Mutating a minibinder against an AfsR/SARP family regulator

The target is an AfsR/SARP family transcriptional regulator from Pseudarthrobacter, or possibly one domain of it.

Target sequence: MAVDFHILQHSLTYADGEPVPLEELRTGELLPGWYEDWVIDEQERFRQLRVIALDRAAERALAAGDAEIAETAAMAAINLEPLRESSMILLVRAELAAGNINGAQRSYRRFRSLWQDTFDQEPSFQLGQLMRSELRSRVAALAAS

Starting binder sequence: SFEESVKLYKKNLKLFKKLEKLVEGLPDEKDLQEQKKQIKKLFVKVGKMASKDRKKFNEMVKELANIVSLFKLNVEDAVEKKERANN

Co-folded model of the target and the binder:
Amino acid sequence: MAVDFHILQHSLTYADGEPVPLEELRTGELLPGWYEDWVIDEQERFRQLRVIALDRAAERALAAGDAEIAETAAMAAINLEPLRESSMILLVRAELAAGNINGAQRSYRRFRSLWQDTFDQEPSFQLGQLMRSELRSRVAALAAS
Amino acid sequence: SFEESVKLYKKNLKLFKKLEKLVEGLPDEKDLQEQKKQIKKLFVKVGKMASKDRKKFNEMVKELANIVSLFKLNVEDAVEKKERANN
């Protein structure tokens, strides 16, 4: 269902102190059902801006320790752009922060498979690098506590 | 409960000792060698907490279990990569 255009535009530019308009970003569509050339071009531009806004939301949520919000935002970005490496990195980070190690592996394996099917190459990031960084971080934090 | 945390501690200590042996076969994995040493120290620190503060012990054991699980995945990944390189 379409969201009011002004609400959708605002959702792309939420301020740092503002609550993330996550549902608007997840589901908002510009003029659904319109197929004029200028509308299609604007719909694609909005879609790209929504993905950027969702990545920003995921990054902000991770910094705040809100792993569940980060996972939701990153998953929404992946659903819009399945081959977006930055969004997959954020999703894996969110799942690791939540202690969902098996989920992180499944998410990465699905992404790697799609990447190989599309490009016949490995993605540029490696799950192992993220897992090593997370291990170091958690070990250091427990040692300091 | 405290009793559950003691069981979890012991379970993860057994798992960690198995992982230590695997890491001994990975001398070139300097990061894993360092994390092995640090996790060993964490078991000592967390174990000493059991007699000092049971609530803090319970919390630390949960995080230690997460660390051991993540260490296991990192060690298994490294073993797999070494086996592929030997082919």
């Amino acid at each position: 269902m379409a969201v009011d255009f002004h609400i959708l535009q605002h959702s792309l530019t939420y301020a740092d102190g503002e609550p993330v308009p996550l549902e608007e970003l997840r589901t908002g569509e510009l003029l659904p059902g319109w197929y004029e050339d200028w509308v299609i071009d604007e719909q694609e531009r909005f879609r790209q801006l929504r993905v950027i806004a969702l990545d920003r939301a995921a990054e902000r949520a991770l910094a705040a320790g809100d792993a569940e919000i980060a996972e939701t935002a990153a998953m929404a970005a992946i659903n819009l752009e399945p081959l977006r490496e930055s969004s997959m990195i954020l999703l894996v980070r969110a799942e690791l922060a939540a202690g969902n190690i098996n989920g992180a592996q499944r998410s990465y394996r699905r992404f790697r498979s799609l990447w190989q099917d599309t490009f016949d190459q490995e993605p540029s990031f490696q799950l192992g690098q993220l897992m090593r960084s997370e291990l170091r971080s958690r070990v250091a934090a427990l040692a300091a506590s | 409960s405290f009793e559950e945390s003691v069981k979890l501690y012991k379970k993860n200590l057994k798992l960690f000792k198995k992982l230590e042996k695997l890491v001994e076969g990975l001398p070139d994995e300097k990061d894993l060698q360092e994390q092995k040493k640090q996790i060993k120290k964490l078991f000592v620190k967390v174990g000493k907490m059991a007699s000092k503060d049971r609530k803090k012990f319970n919390e630390m054991v949960k995080e230690l279990a997460n660390i051991v699980s993540l260490f296991k995945l990192n060690v298994e990944d490294a073993v797999e990569k070494k086996e592929r390189a030997n082919n």

All structures and binding effects described here come from computation, not from measurement.

The starting binder serves as the working design, and the first variant makes the mutation Leu64→Phe in its third helix, where the leucine rests against the target's Leu142. Predicted affinity falls. The phenylalanine still reaches Leu142, but the binder's Ile39 loses touch with target Val139, and its Asn74 loses a hydrogen bond to the backbone of target Arg132. The larger ring probably nudges the helices out of position, so Leu64 stays.

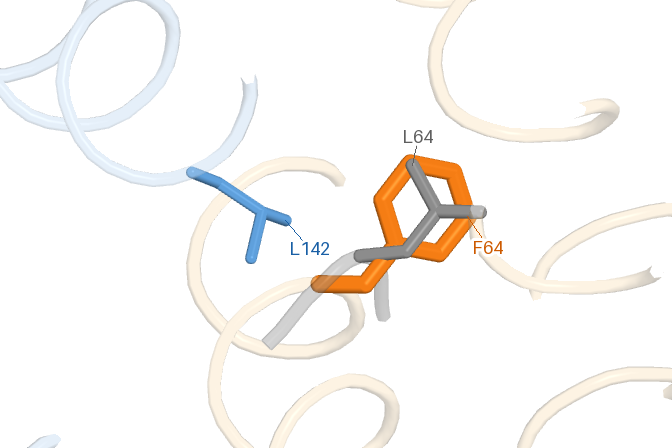
Leu64→Phe beside target Leu142, with the old side chain in gray, the new one in orange and the target in blue. Dashes in these pictures mark polar contacts in a single prediction; the text follows the consensus of the predictions, so the two can differ.

The next variant combines Lys45→Glu and Val46→Thr in the second helix with Met60→Val in the third. Lys45 hydrogen-bonds to the backbone of target Ala143 and Ser145, Val46 grazes target Leu142, and Met60 lies against that same leucine. Computed binding is essentially unchanged, and the mutations are not kept. Val60 maintains the contact with Leu142, while Glu45 and Thr46 find no lasting partner. The lysine's hydrogen bonds therefore seem dispensable, although opposing effects could cancel here.

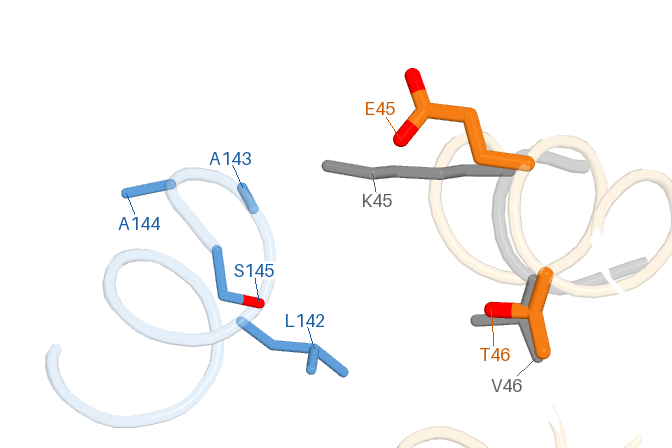
Lys45→Glu and Val46→Thr near target Leu142, Ala143, Ala144 and Ser145.

Leu42→Met alters a second-helix residue nestled among the target's Val139, Leu142 and Ala143. The result is a large predicted loss, and the binder can no longer be placed reliably on the target. Because methionine is also hydrophobic, the likely issue is shape: a flexible, unbranched chain may not fill this spot as leucine does.

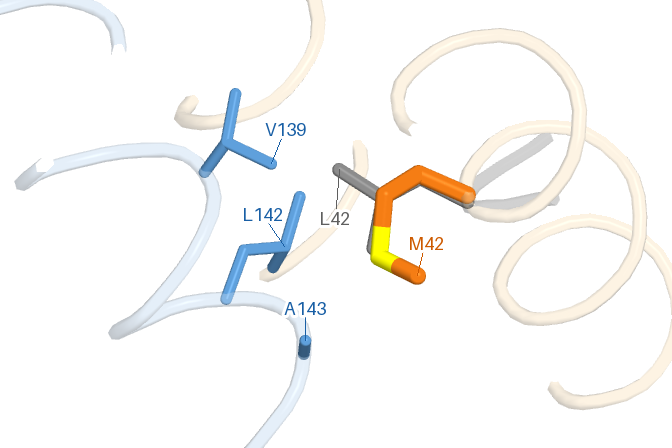
Leu42→Met among target Val139, Leu142 and Ala143.

Ile39→Tyr, Lys45→Leu and Asn74→Arg come together. In the second helix, Ile39 touches target Val139 and Lys45 bonds to the target's C-terminal backbone. In the third, Asn74 lies against target Met131 and Arg132 and hydrogen-bonds to their backbone. This variant ranks far worse and yields no dependable complex. Since an earlier variant tolerates the loss of Lys45, suspicion falls more on the bulky tyrosine or on the positive charge placed beside Arg132, but neither is tested alone.

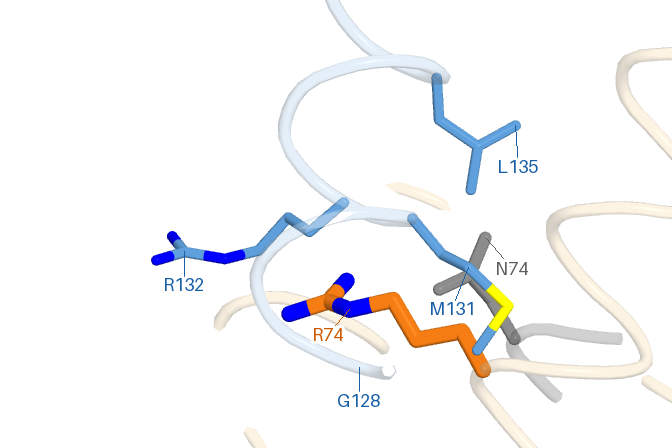
Asn74→Arg with target Gly128, Met131, Arg132 and Leu135.

Another variant carries Leu32→Val, Leu70→Gln and Phe71→Leu. Leu32, in a binder loop, leans on target Arg132. On the third helix, Leu70 sits among target Ile101, Met131, Glu134 and Leu135, and Phe71 also meets Leu135. Computed binding goes down sharply, leaving the binder's position uncertain. A polar glutamine in the mostly hydrophobic surroundings of Leu70 is a plausible cause, though the smaller side chains at the other positions may contribute.

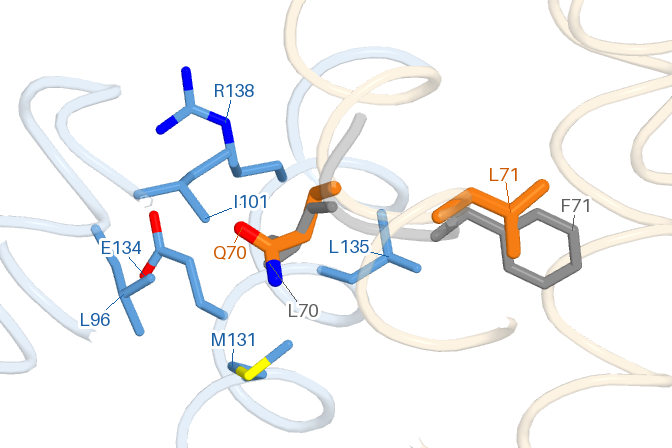
Leu70→Gln and Phe71→Leu facing target residues including Ile101, Met131, Glu134 and Leu135.

Asp31→Met, Lys56→Arg and Ile67→Asn are tried as a set. The loop residue Asp31 forms a salt bridge with target Arg136. In the third helix, Lys56 only brushes target Ser145, whereas Ile67 fits against target Arg138, Val139 and Leu142. Predicted affinity falls steeply, and no trustworthy bound arrangement emerges. Losing the isoleucine's hydrophobic fit could account for this, but its share cannot be separated from the rest.

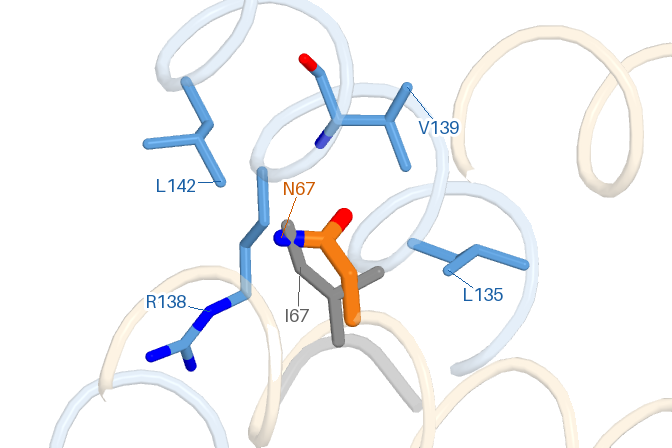
Ile67→Asn, overlaid on the working design's pose, with target Leu135, Arg138, Val139 and Leu142.

Leu32→Ala trims the loop side chain that leans on target Arg132. The variant ranks about level with the working design, which keeps its leucine. Alanine makes no stable contact, and the salt bridges from binder Glu29 to target Arg132 and from binder Asp31 to target Arg136 disappear, as does the contact of binder Gln35 with Arg136. The loop appears to contribute little, perhaps because exposed charges are nearly as well served by water.

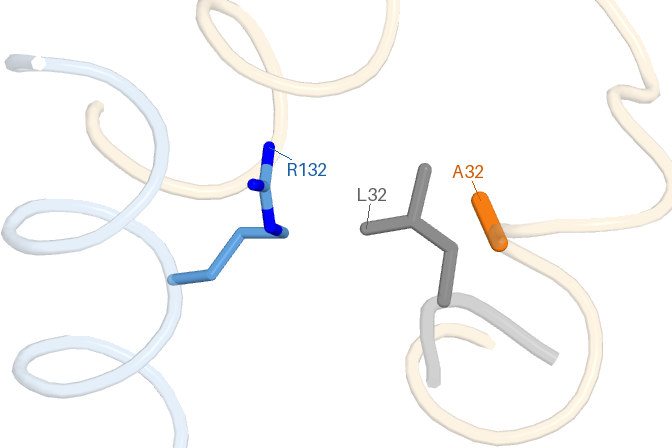
Leu32→Ala next to target Arg132.

Ile67→Glu changes only the third-helix residue that fits against target Arg138, Val139 and Leu142. It is predicted to diminish binding greatly, with no well-defined complex. A glutamate might in principle pair with Arg138, but that prospect evidently fails to make up for the isoleucine's close fit against the valine and leucine.

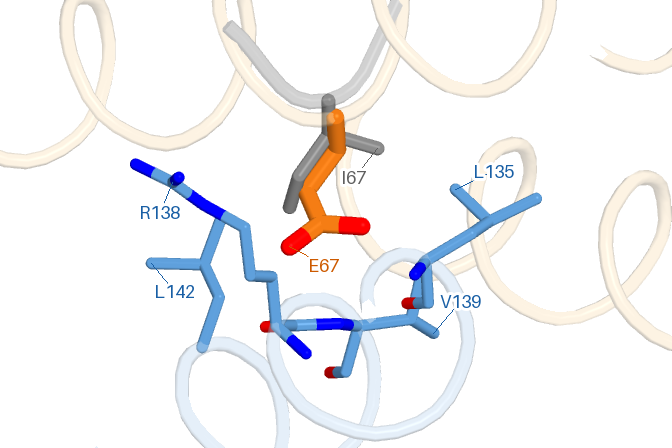
Ile67→Glu, superimposed on the working design's pose, amid target Leu135, Arg138, Val139 and Leu142.

The following variant joins Glu29→Lys, Ile39→Arg and Met60→Val. Glu29 makes the loop's salt bridge to target Arg132, Ile39 touches target Val139, and Met60 touches target Leu142. A large predicted loss follows, and the binder has no clear docking position. Val60 is tolerated in an earlier combination, so the new positive charges are likelier culprits. Both approach an arginine-rich target helix, and one replaces a hydrophobic contact.

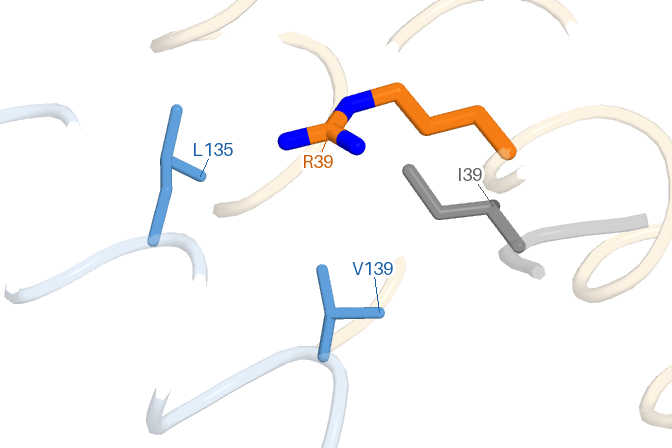
Ile39→Arg opposite target Leu135 and Val139.

Glu63→Ile, Leu64→Arg and Leu73→Thr all lie on the third helix. Glu63 pairs with target Arg138 and, like Leu64, touches target Leu142, while Leu73 meets target Ile101, Gln105 and Met131. The combination ranks far worse, and its contacts cannot be assigned with confidence. It removes a salt bridge, puts a charge by a hydrophobic patch and shrinks a nonpolar side chain, any of which could be costly.

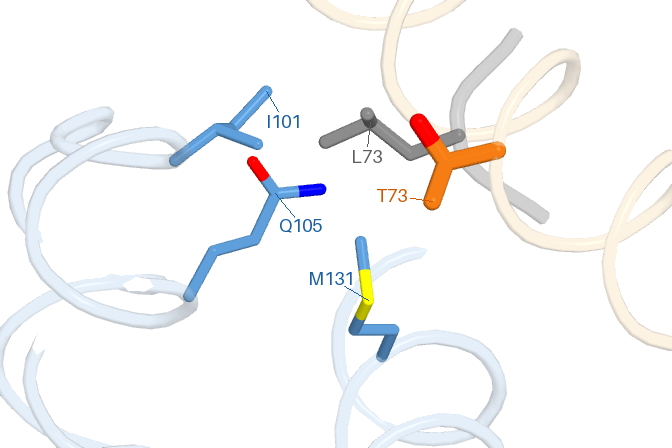
Leu73→Thr beside target Ile101, Gln105 and Met131.

Glu29→Lys appears again, now with Leu32→Phe and Leu70→Glu. The original loop residues both engage target Arg132, and Leu70 sits among target Ile101, Met131, Glu134 and Leu135. Computed binding drops a long way, without a reliable model of the complex. Glu70 would bring a negative charge into hydrophobic surroundings and close to Glu134. That seems unfavorable, although the loop mutations may also matter.

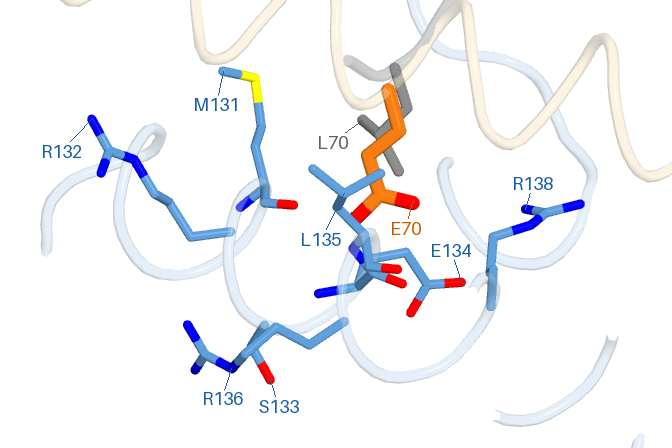
Leu70→Glu, laid over the working design's pose, with target Met131 through Arg136 and Arg138.

Gln35→Asn shortens a second-helix side chain that lies along target Leu135 and Arg136. Predicted affinity falls. Asparagine retains the contact with Leu135 but not Arg136. Elsewhere, binder Leu32 and Ile39 lose their contacts, and binder Asn74 loses its hydrogen bond to target Arg132. As the amide group is preserved, glutamine's extra reach is probably what counts.

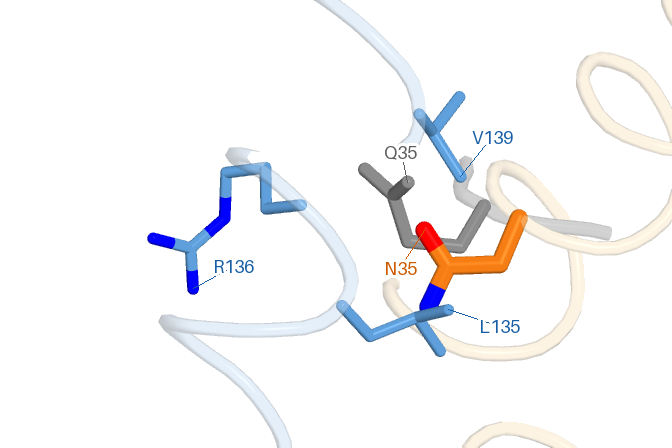
Gln35→Asn near target Leu135, Arg136 and Val139.

Met60→Tyr, Leu70→Arg and Asn74→Phe enlarge residues along the third helix. Met60 touches target Leu142, Leu70 occupies the patch around target Met131 and Leu135, and Asn74 bonds to the backbone of target Met131 and Arg132. Together they are predicted to diminish binding severely, and no convincing placement is found. Crowding, a buried charge and lost hydrogen bonds are all possible reasons that this variant cannot tell apart.

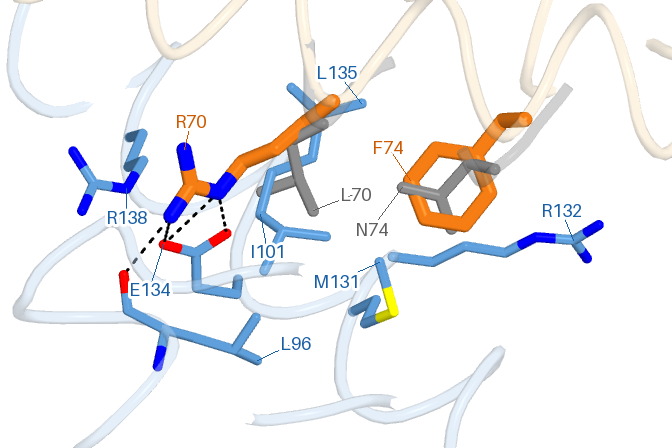
Leu70→Arg and Asn74→Phe with target residues including Ile101, Met131, Arg132 and Leu135.

Asn66→Glu changes a third-helix residue in only glancing contact with target Ile101 and Arg138. The variant ranks worse. Glu66 does form a salt bridge with Arg138, but binder Asn74 loses its hydrogen bond to the backbone of target Arg132. The contacts do not fully explain the result. Arg138 already has a partner in binder Glu63, so another acid nearby may add more repulsion than attraction.

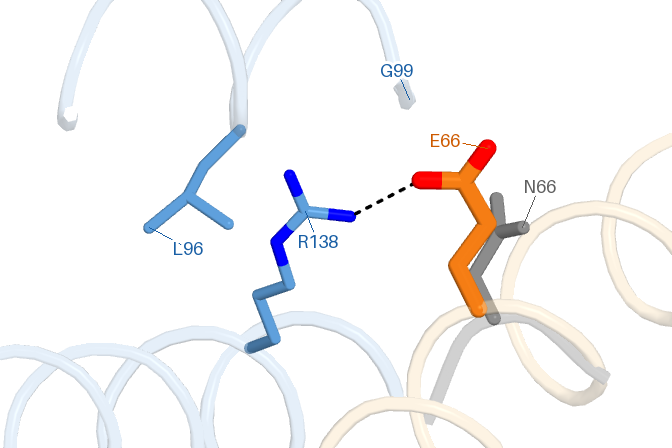
Asn66→Glu near target Leu96, Gly99 and Arg138.

Leu42→Phe puts an aromatic ring where the second-helix leucine nestles among target Val139, Leu142 and Ala143. Computed binding goes far down, and the bound geometry becomes uncertain. With methionine faring similarly, the site appears to select for leucine's particular size and branching.

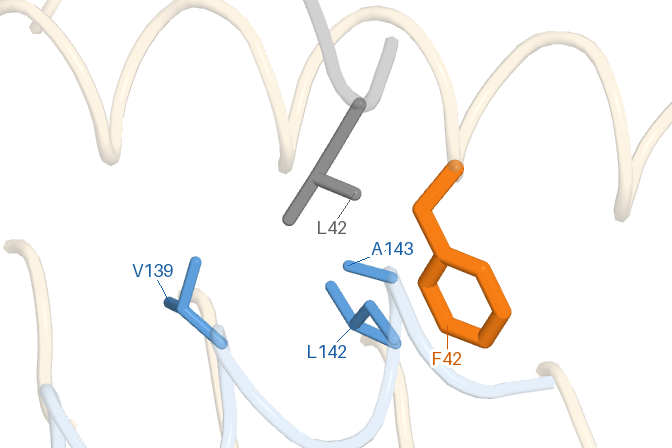
Leu42→Phe against target Val139, Leu142 and Ala143.

Ile67→Met offers a different hydrophobic side chain to the isoleucine's neighbors, target Arg138, Val139 and Leu142. The predicted loss is large, with no credible complex to inspect. Polarity alone thus cannot explain the results at this position. Asparagine, glutamate and methionine all lack isoleucine's branch next to the backbone, which may be what makes it fit.

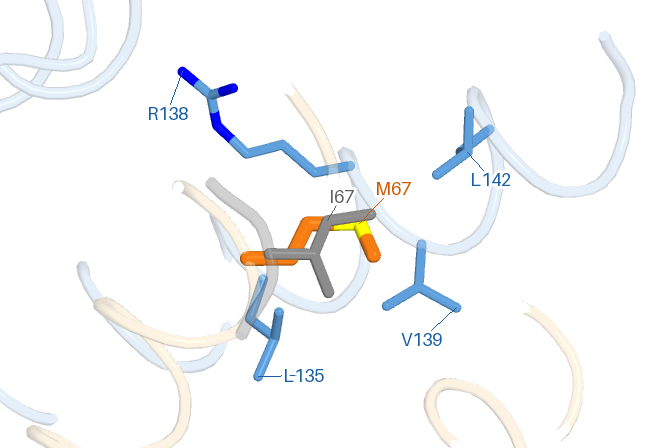
Ile67→Met, placed on the working design's pose, with target Leu135, Arg138, Val139 and Leu142.

Glu63→Phe replaces the third-helix acid that pairs with target Arg138 and touches target Leu142. Predicted affinity goes down. The ring still meets Leu142, but the salt bridge is gone, along with those of the binder's loop and the contact of binder Gln38 with target Val139. Because Leu32→Ala sheds the same loop bridges at no evident cost, the missing pairing with Arg138 is the likelier cause.

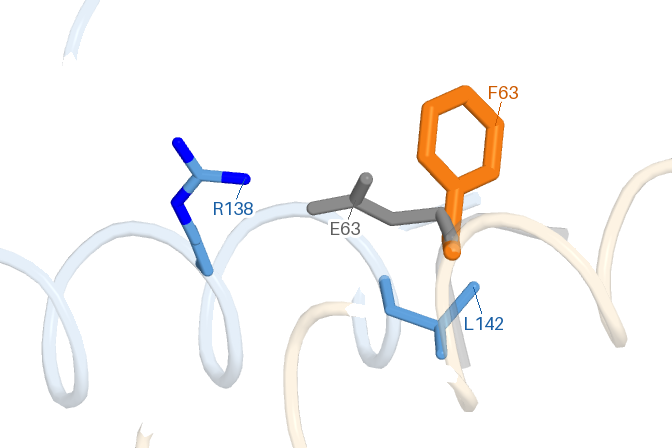
Glu63→Phe beside target Arg138 and Leu142.

With the working design still the starting sequence, Leu73→Phe enlarges the third-helix residue that meets target Ile101, Gln105 and Met131. This brings a predicted gain, and the variant becomes the working design. The ring keeps Gln105 and Met131, leaves Ile101, and reaches target Tyr108 and Arg109. Binder Asn66 now rests on Ile101 and binder Ser69 hydrogen-bonds to Gln105, although binder Asn74 loses its bond to target Arg132. The broad aromatic face probably seats the binder more fully against the target helix carrying Tyr108.

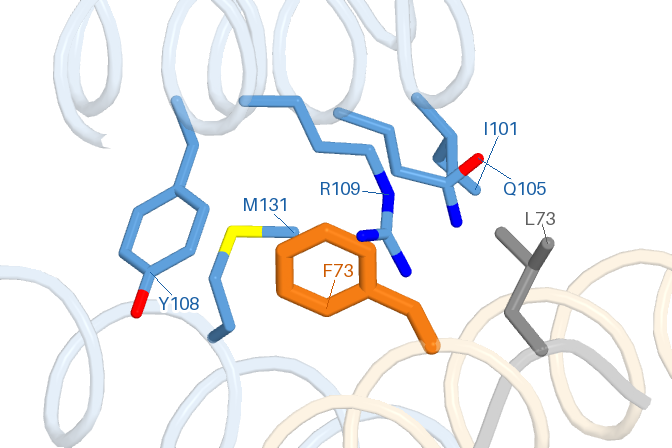
Leu73→Phe with target Ile101, Gln105, Tyr108, Arg109 and Met131.

On top of Phe73 come Lys41→Ala in the second helix and Lys62→Glu and Asp77→Glu in the third. Neither lysine has a persistent target contact. Asp77 touches and hydrogen-bonds to target Tyr108 and forms a salt bridge with target Arg112. Computed binding goes up, and all three mutations are carried forward. Glu77 gives up the hydrogen bond but stays against Tyr108 and bridges to target Arg109 as well as Arg112. Binder Arg84 also comes to rest on Arg112, while binder Glu29 and Ile39 lose their contacts. The longer acid may explain the gain, but Ala41 and Glu62, though still off the interface, make the binder more negative and could help against this positive surface.

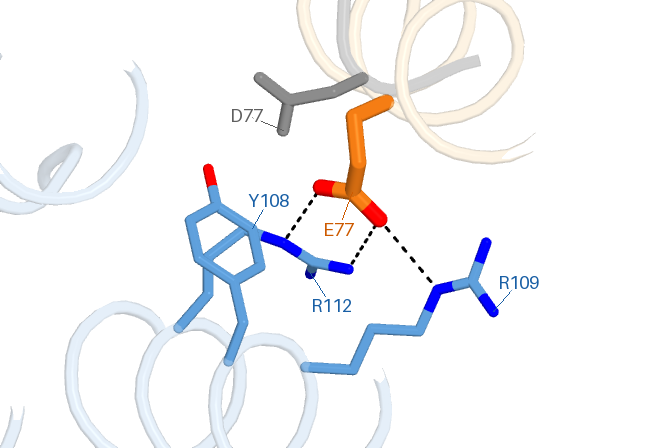
Asp77→Glu facing target Tyr108, Arg109 and Arg112.

The best design overall carries Lys41→Ala, Lys62→Glu, Leu73→Phe and Asp77→Glu. It ranks far better than the starting binder, and its interface is predicted with confidence.

Final binder sequence: SFEESVKLYKKNLKLFKKLEKLVEGLPDEKDLQEQKKQIKALFVKVGKMASKDRKKFNEMVEELANIVSLFKFNVEEAVEKKERANN

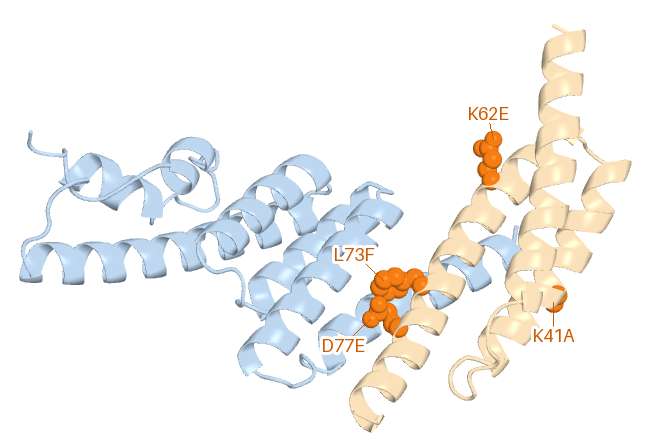
The whole final complex, with the target in pale blue, the binder in pale orange and the mutated side chains as orange spheres.

For this target, the predictions favor a closely fitted hydrophobic center over its Leu135, Val139 and Leu142. The binder's Leu42 and Ile67 are the clearest anchors, since even hydrophobic replacements bring large predicted losses. Around them, leucine is preferred to phenylalanine at binder position 64, glutamine to asparagine at 35, and a glutamate paired with target Arg138 to phenylalanine at 63. Hydrophobic Leu70 and backbone-binding Asn74 also look worth keeping in the binder, though that evidence comes only from combined mutations.

The predicted gains are associated with the target's Gln105, Tyr108, Arg109 and Arg112. There the models favor an aromatic ring at binder position 73 and, less certainly, a glutamate at 77 within a more negative binder. The binder's Leu32, Lys45, Val46 and Met60 seem more forgiving. The predictions argue against reshaping the central side chains or making them polar, against adding an acid at binder position 66, and tentatively against bringing positive charge toward the target's arginines.